The target is a uracil DNA glycosylase superfamily protein from Flavobacterium.

Target sequence: MENSYNEIKIEIQEFLAEIEKDEDLSKILDKYYKGIQVFLSRLIYKPKFMFIGINPGAGFYNYEGKRVKRLSPLERMEYVGQDYKLAIETRELLRLAGIPNSELNNSVKTNYYFLSTTNANDLFSLLSHLKKHKVYYKSKKWINKLIDIIEPEFIICEGKTVFDKLTKDRDCKVSEIDNVYYAEIGKIKVIGYKRIFSNILQKEKVAKVLKEKLSVKL

Starting minibinder sequence: SRALVYLAIIQLLIQRANMTSKEADAVYKVFEKLTGASEDDDNDNNGGGKDPADKVSDDSLDKILPIIKAVAKKFNVSFDDLAEAVAKQ

All structures and effects here are computed predictions, and none has been confirmed by experiment.

## Variant 1

Problem: Binder L4, in helix 1, rests against target F197. What does L4->Q do?

Solution: The change is expected to enhance affinity and enters the parent sequence. Q4 hydrogen-bonds to target N199 and the F197 backbone, so an amide probably suits this loop's polar groups better than leucine does.

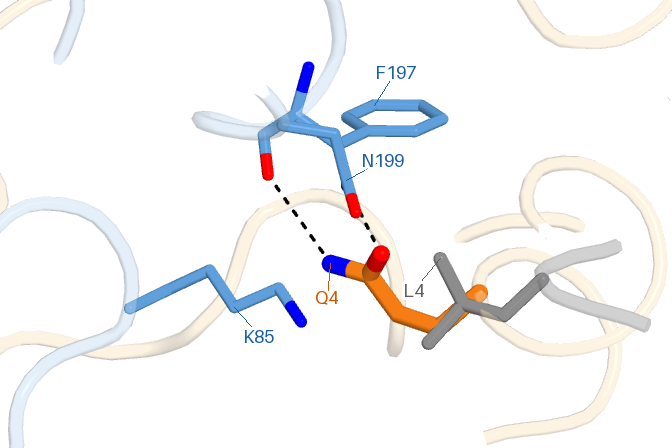
L4->Q near target K85, F197 and N199, with the old side chain gray, the new one orange and target residues blue. Here and below, any dashes link polar atoms that lie close in one sampled model; the text counts only contacts that most of the models share.

## Variant 2

Problem: Binder loop residue N43 touches target N55 and N119 and hydrogen-bonds to the T117 backbone. How does N43->D fare?

Solution: It ranks worse and is dropped. D43 moves toward target Y84, K85, L86 and S198. Aspartate lacks the amide's hydrogen-bond donor, which may explain why it leaves the original site.

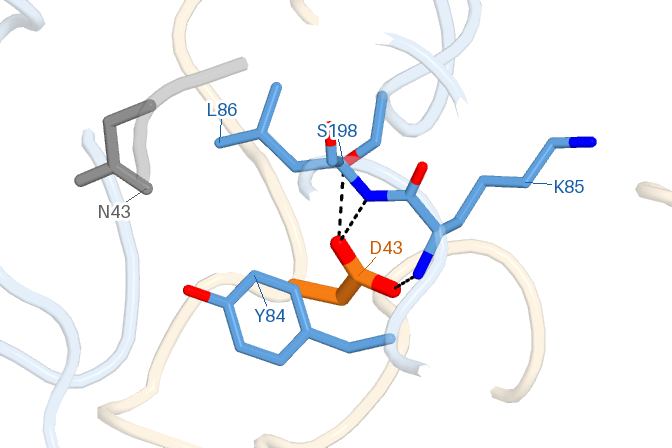
N43->D near target Y84, K85, L86 and S198, with the old binder overlaid on the new pose.

## Variant 3

Problem: A53, in the binder loop, lies against target F197. What follows from A53->E?

Solution: Binding is predicted to be impaired, so alanine stays. E53 still touches F197, but a larger side chain may fit poorly beside the ring.

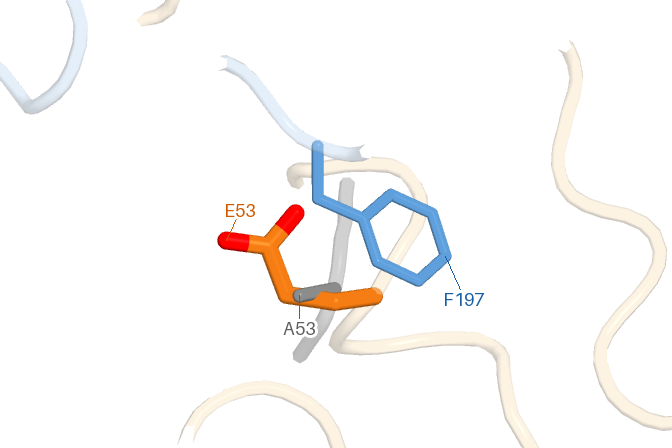
A53->E beside target F197.

## Variant 4

Problem: Binder loop residue D42 forms a salt bridge with target R195 and hydrogen-bonds to F197 and S198. Does D42->E matter?

Solution: The variant ranks about the same and is not kept. E42 preserves these bonds, suggesting that the loop accommodates a longer acid.

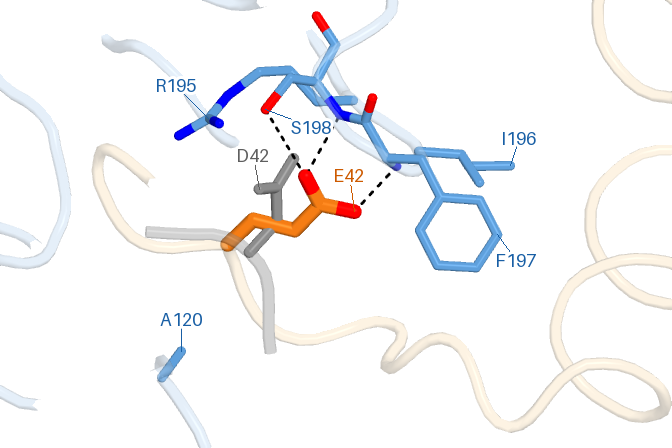
D42->E near target R195, I196, F197 and S198.

## Variant 5

Problem: Binder Q11, in helix 1, grazes target N199 through Q202. In the binder loop, D40 hydrogen-bonds to target T161, and D42 pairs with R195. What is the effect of Q11->A + D40->M + D42->N?

Solution: The combination is predicted to improve binding and becomes the parent sequence. A11 has no steady contact, M40 lies against target F197, and N42 gives up the salt bridge, only brushing I54, A120 and R195. Nonpolar contact with F197 may help, but no single change can be credited.

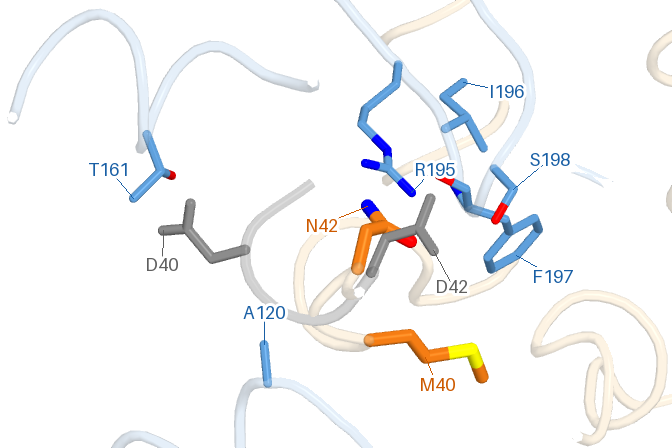
D40->M and D42->N near target T161, R195 and F197.

## Variant 6

Problem: Binder Q4 hydrogen-bonds to target N199. In the binder loop, N43 bonds to target N55, T117 and R195, and N46 to Q37, G57 and G59. How does Q4->D + N43->M + N46->S compare?

Solution: It ranks worse, leaving the parent sequence unchanged. D4 keeps the N199 bond, while M43 only touches target G57, T118 and N119, and S46 only L40. Lost loop hydrogen bonds are a plausible cause, though the changes cannot be separated.

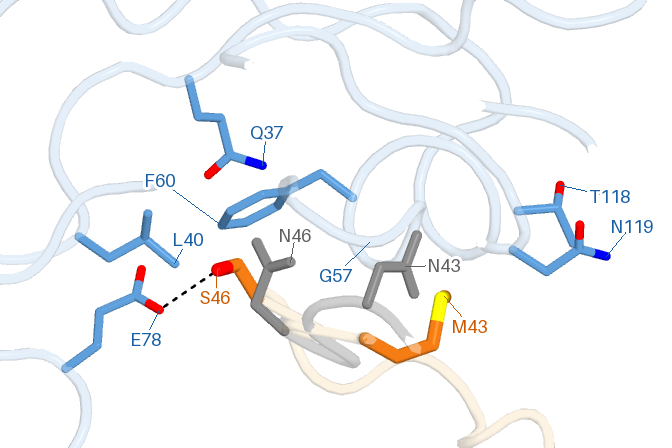
N43->M and N46->S near target L40, G57, T118 and N119.

## Variant 7

Problem: A24, in binder helix 2, makes only glancing contact with target Q202. What happens with A24->E?

Solution: The change is expected to reduce affinity and is discarded. E24 hydrogen-bonds to target N179 and Q202 and forms a salt bridge with K194, but binder S21 loses target D178. The new bonds may not repay that disruption.

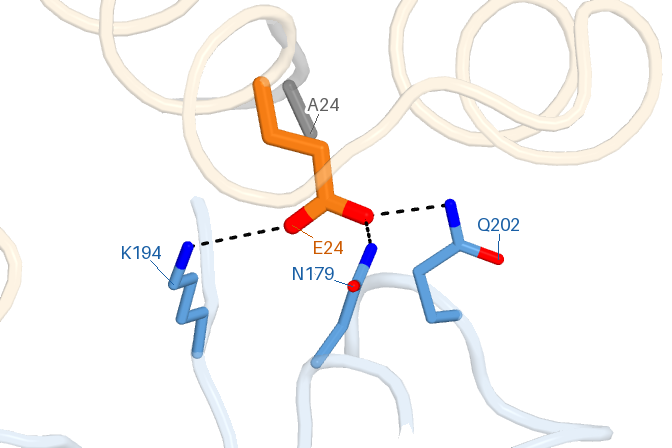
A24->E near target N179, K194 and Q202, with the old binder overlaid on the new pose.

## Variant 8

Problem: Binder loop residue D44 bonds to target N55, G57 and N111, pairs with K109, and sits near the like charge of E158. What does D44->N do?

Solution: Predicted binding is essentially unchanged, and D44 stays. N44 bonds to target S198 instead, while binder E39 gains contact with G159 and K160. Losses and gains may cancel in an adaptable loop.

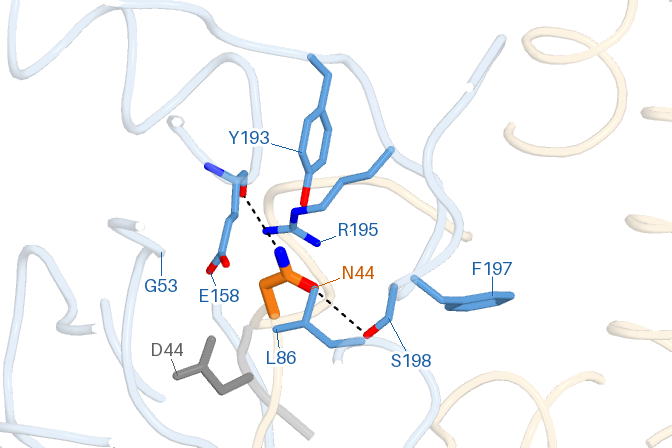
D44->N near target E158, R195, F197 and S198.

## Variant 9

Problem: Binder A53 sits against the ring of target F197. How does A53->F rank?

Solution: It ranks worse and is set aside. F53 touches target I196 and F197, but binder L7 loses both. The bulky ring probably competes with L7 for space.

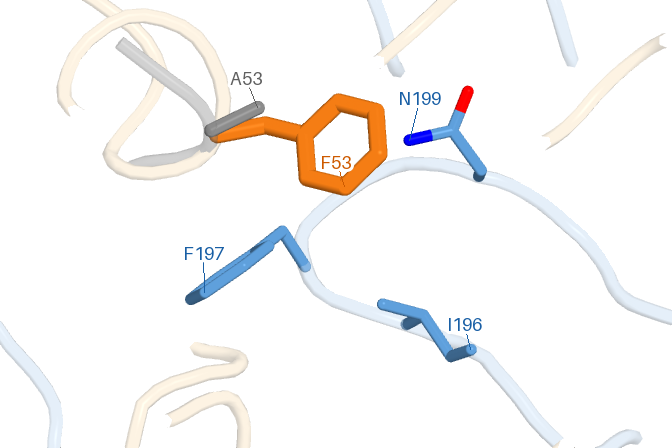
A53->F near target I196, F197 and N199.

## Variant 10

Problem: Methionine is nonpolar and flexible. With binder A53 touching target F197, what comes of A53->M?

Solution: Reduced affinity is expected, so A53 remains. M53 touches F197, while binder L7 and V56 lose it. Charged, aromatic and flexible replacements all fare worse, suggesting that small size matters here.

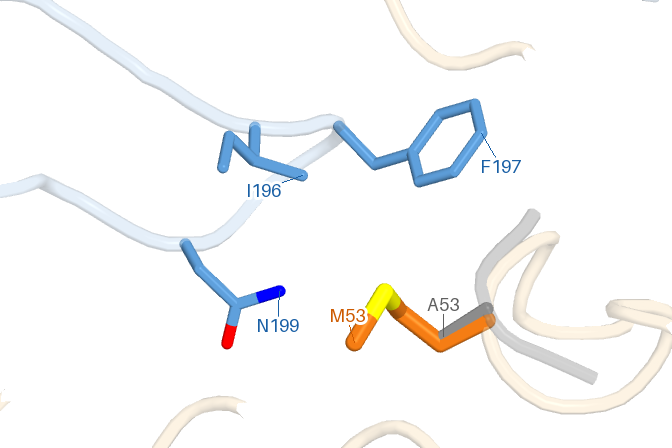
A53->M near target I196, F197 and N199.

## Variant 11

Problem: Y28, in binder helix 2, lies against target I196 and L201. What is the effect of Y28->V?

Solution: The change is predicted to impair binding and is not adopted. V28 merely brushes target R195 and L201, and the pose shifts, breaking the bonds from binder Q4 to N199 and S21 to D178. Valine is probably too short to take tyrosine's place.

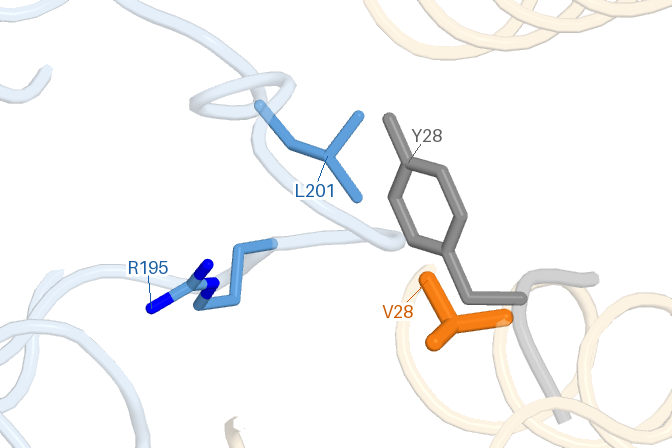
Y28->V near target R195 and L201, with the old binder overlaid on the new pose.

## Variant 12

Problem: The ring of binder Y28 contacts target I196 and L201. Does removing its hydroxyl through Y28->F matter?

Solution: The variant ranks worse, and tyrosine stays. F28 touches the same residues, so the contacts do not explain the difference.

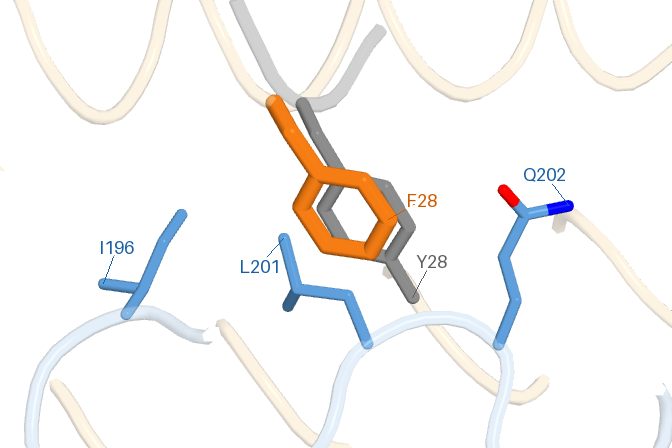
Y28->F near target I196, L201 and Q202.

## Variant 13

Problem: S21, in binder helix 2, hydrogen-bonds to target D178 and, through its backbone, to N179. How does S21->N fare?

Solution: Enhanced affinity is expected, and N21 joins the parent sequence. It bonds to target D178, Q202 and K205, while binder D25 gains a bond to N179. The longer amide both donates and accepts hydrogen bonds, which likely lets it bridge this polar patch.

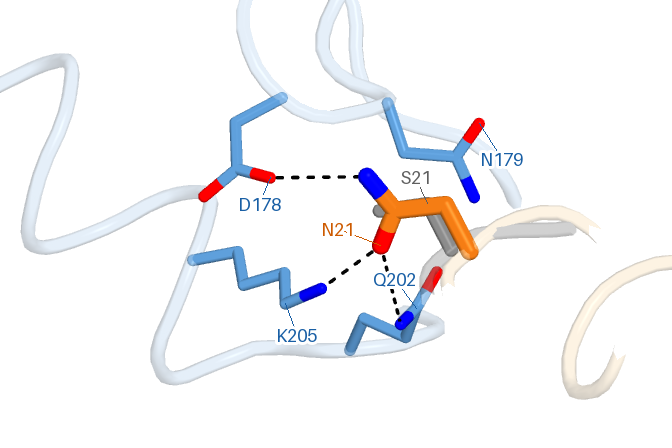
S21->N among target D178, N179, Q202 and K205.

## Variant 14

Problem: E32, in binder helix 2, touches the nonpolar target residue I196. What does E32->L do?

Solution: It is predicted to impair binding and is dropped. L32 still touches I196, and binder I14 gains contact with target L201 and Q202. However, binder Q4, Q15 and N21 lose their bonds to N199, E204 and D178, respectively, which may outweigh the added packing.

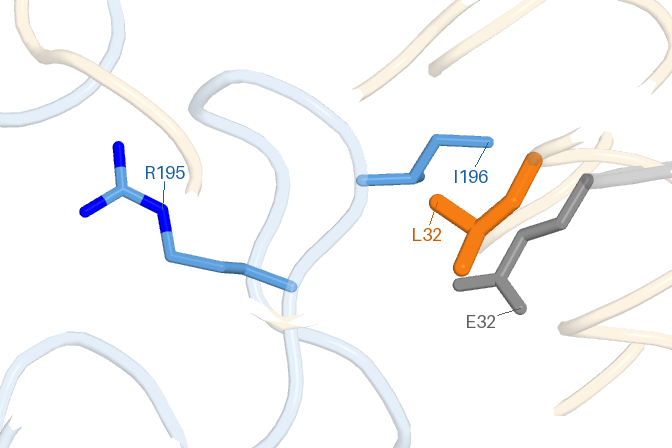
E32->L near target R195 and I196.

## Variant 15

Problem: Binder loop residue N46 touches target L40, G57 and Y84 and shares a backbone hydrogen bond with G59. What follows from N46->R?

Solution: The ranking is about level, and the parent sequence stands. R46 rests on target F60 instead, so the original contacts appear replaceable.

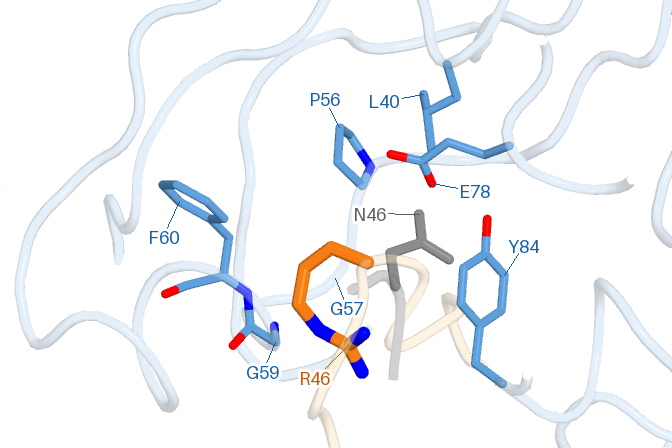
N46->R near target L40, G57, G59, F60 and Y84.

## Variant 16

Problem: Binder Y28 covers target I196 and L201. How does Y28->N compare?

Solution: It ranks far worse and is discarded. N28 keeps contact with L201 but loses I196, and the bonds from binder Q4 to N199, Q15 to E204 and N21 to D178 disappear. A short polar side chain probably cannot cover this nonpolar surface.

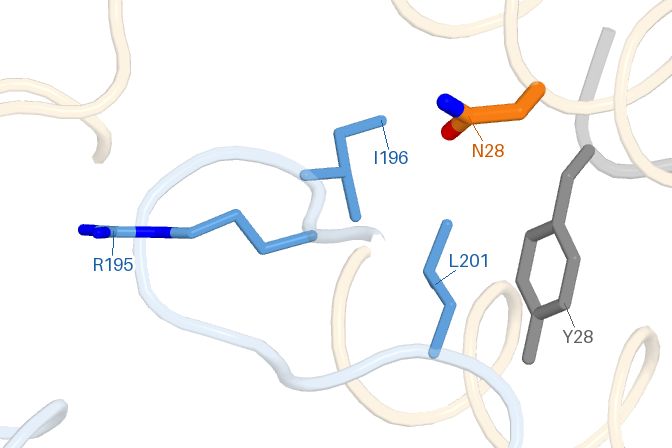
Y28->N near target R195, I196 and L201.

## What the target wants

The best design carries L4->Q + Q11->A + S21->N + D40->M + D42->N. It ranks far better than the start, and its interface is predicted with confidence.

Final sequence: SRAQVYLAIIALLIQRANMTNKEADAVYKVFEKLTGASEMDNNDNNGGGKDPADKVSDDSLDKILPIIKAVAKKFNVSFDDLAEAVAKQ

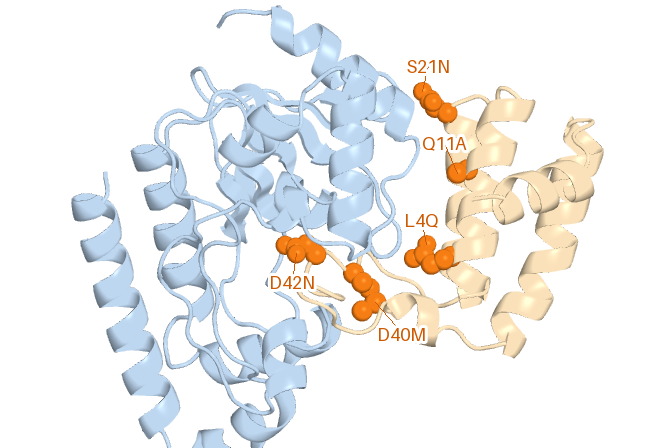
The final complex, with the target pale blue, the binder pale orange and the changed side chains as orange spheres.

The predictions favor close packing around target I196, F197 and L201. Binder L7, Y28, F31 and E32 cover I196, while L7, A37, P52, A53 and V56 surround F197. Tyrosine is preferred at binder position 28, even over phenylalanine, alanine at 53, and glutamate over leucine at 32.

Around this core, the predictions favor amides: binder Q4 for target N199, N21 for D178, Q202 and K205, and N43 for N55. Binder Q15 also bonds to target E204, and D25 pairs with K194, though neither position is varied. Binder loop positions 42, 44 and 46 tolerate the single changes tried.

The predictions argue against shrinking Y28, enlarging A53, or placing an acid at binder position 24 or 43. New contacts tend not to help when they displace existing ones.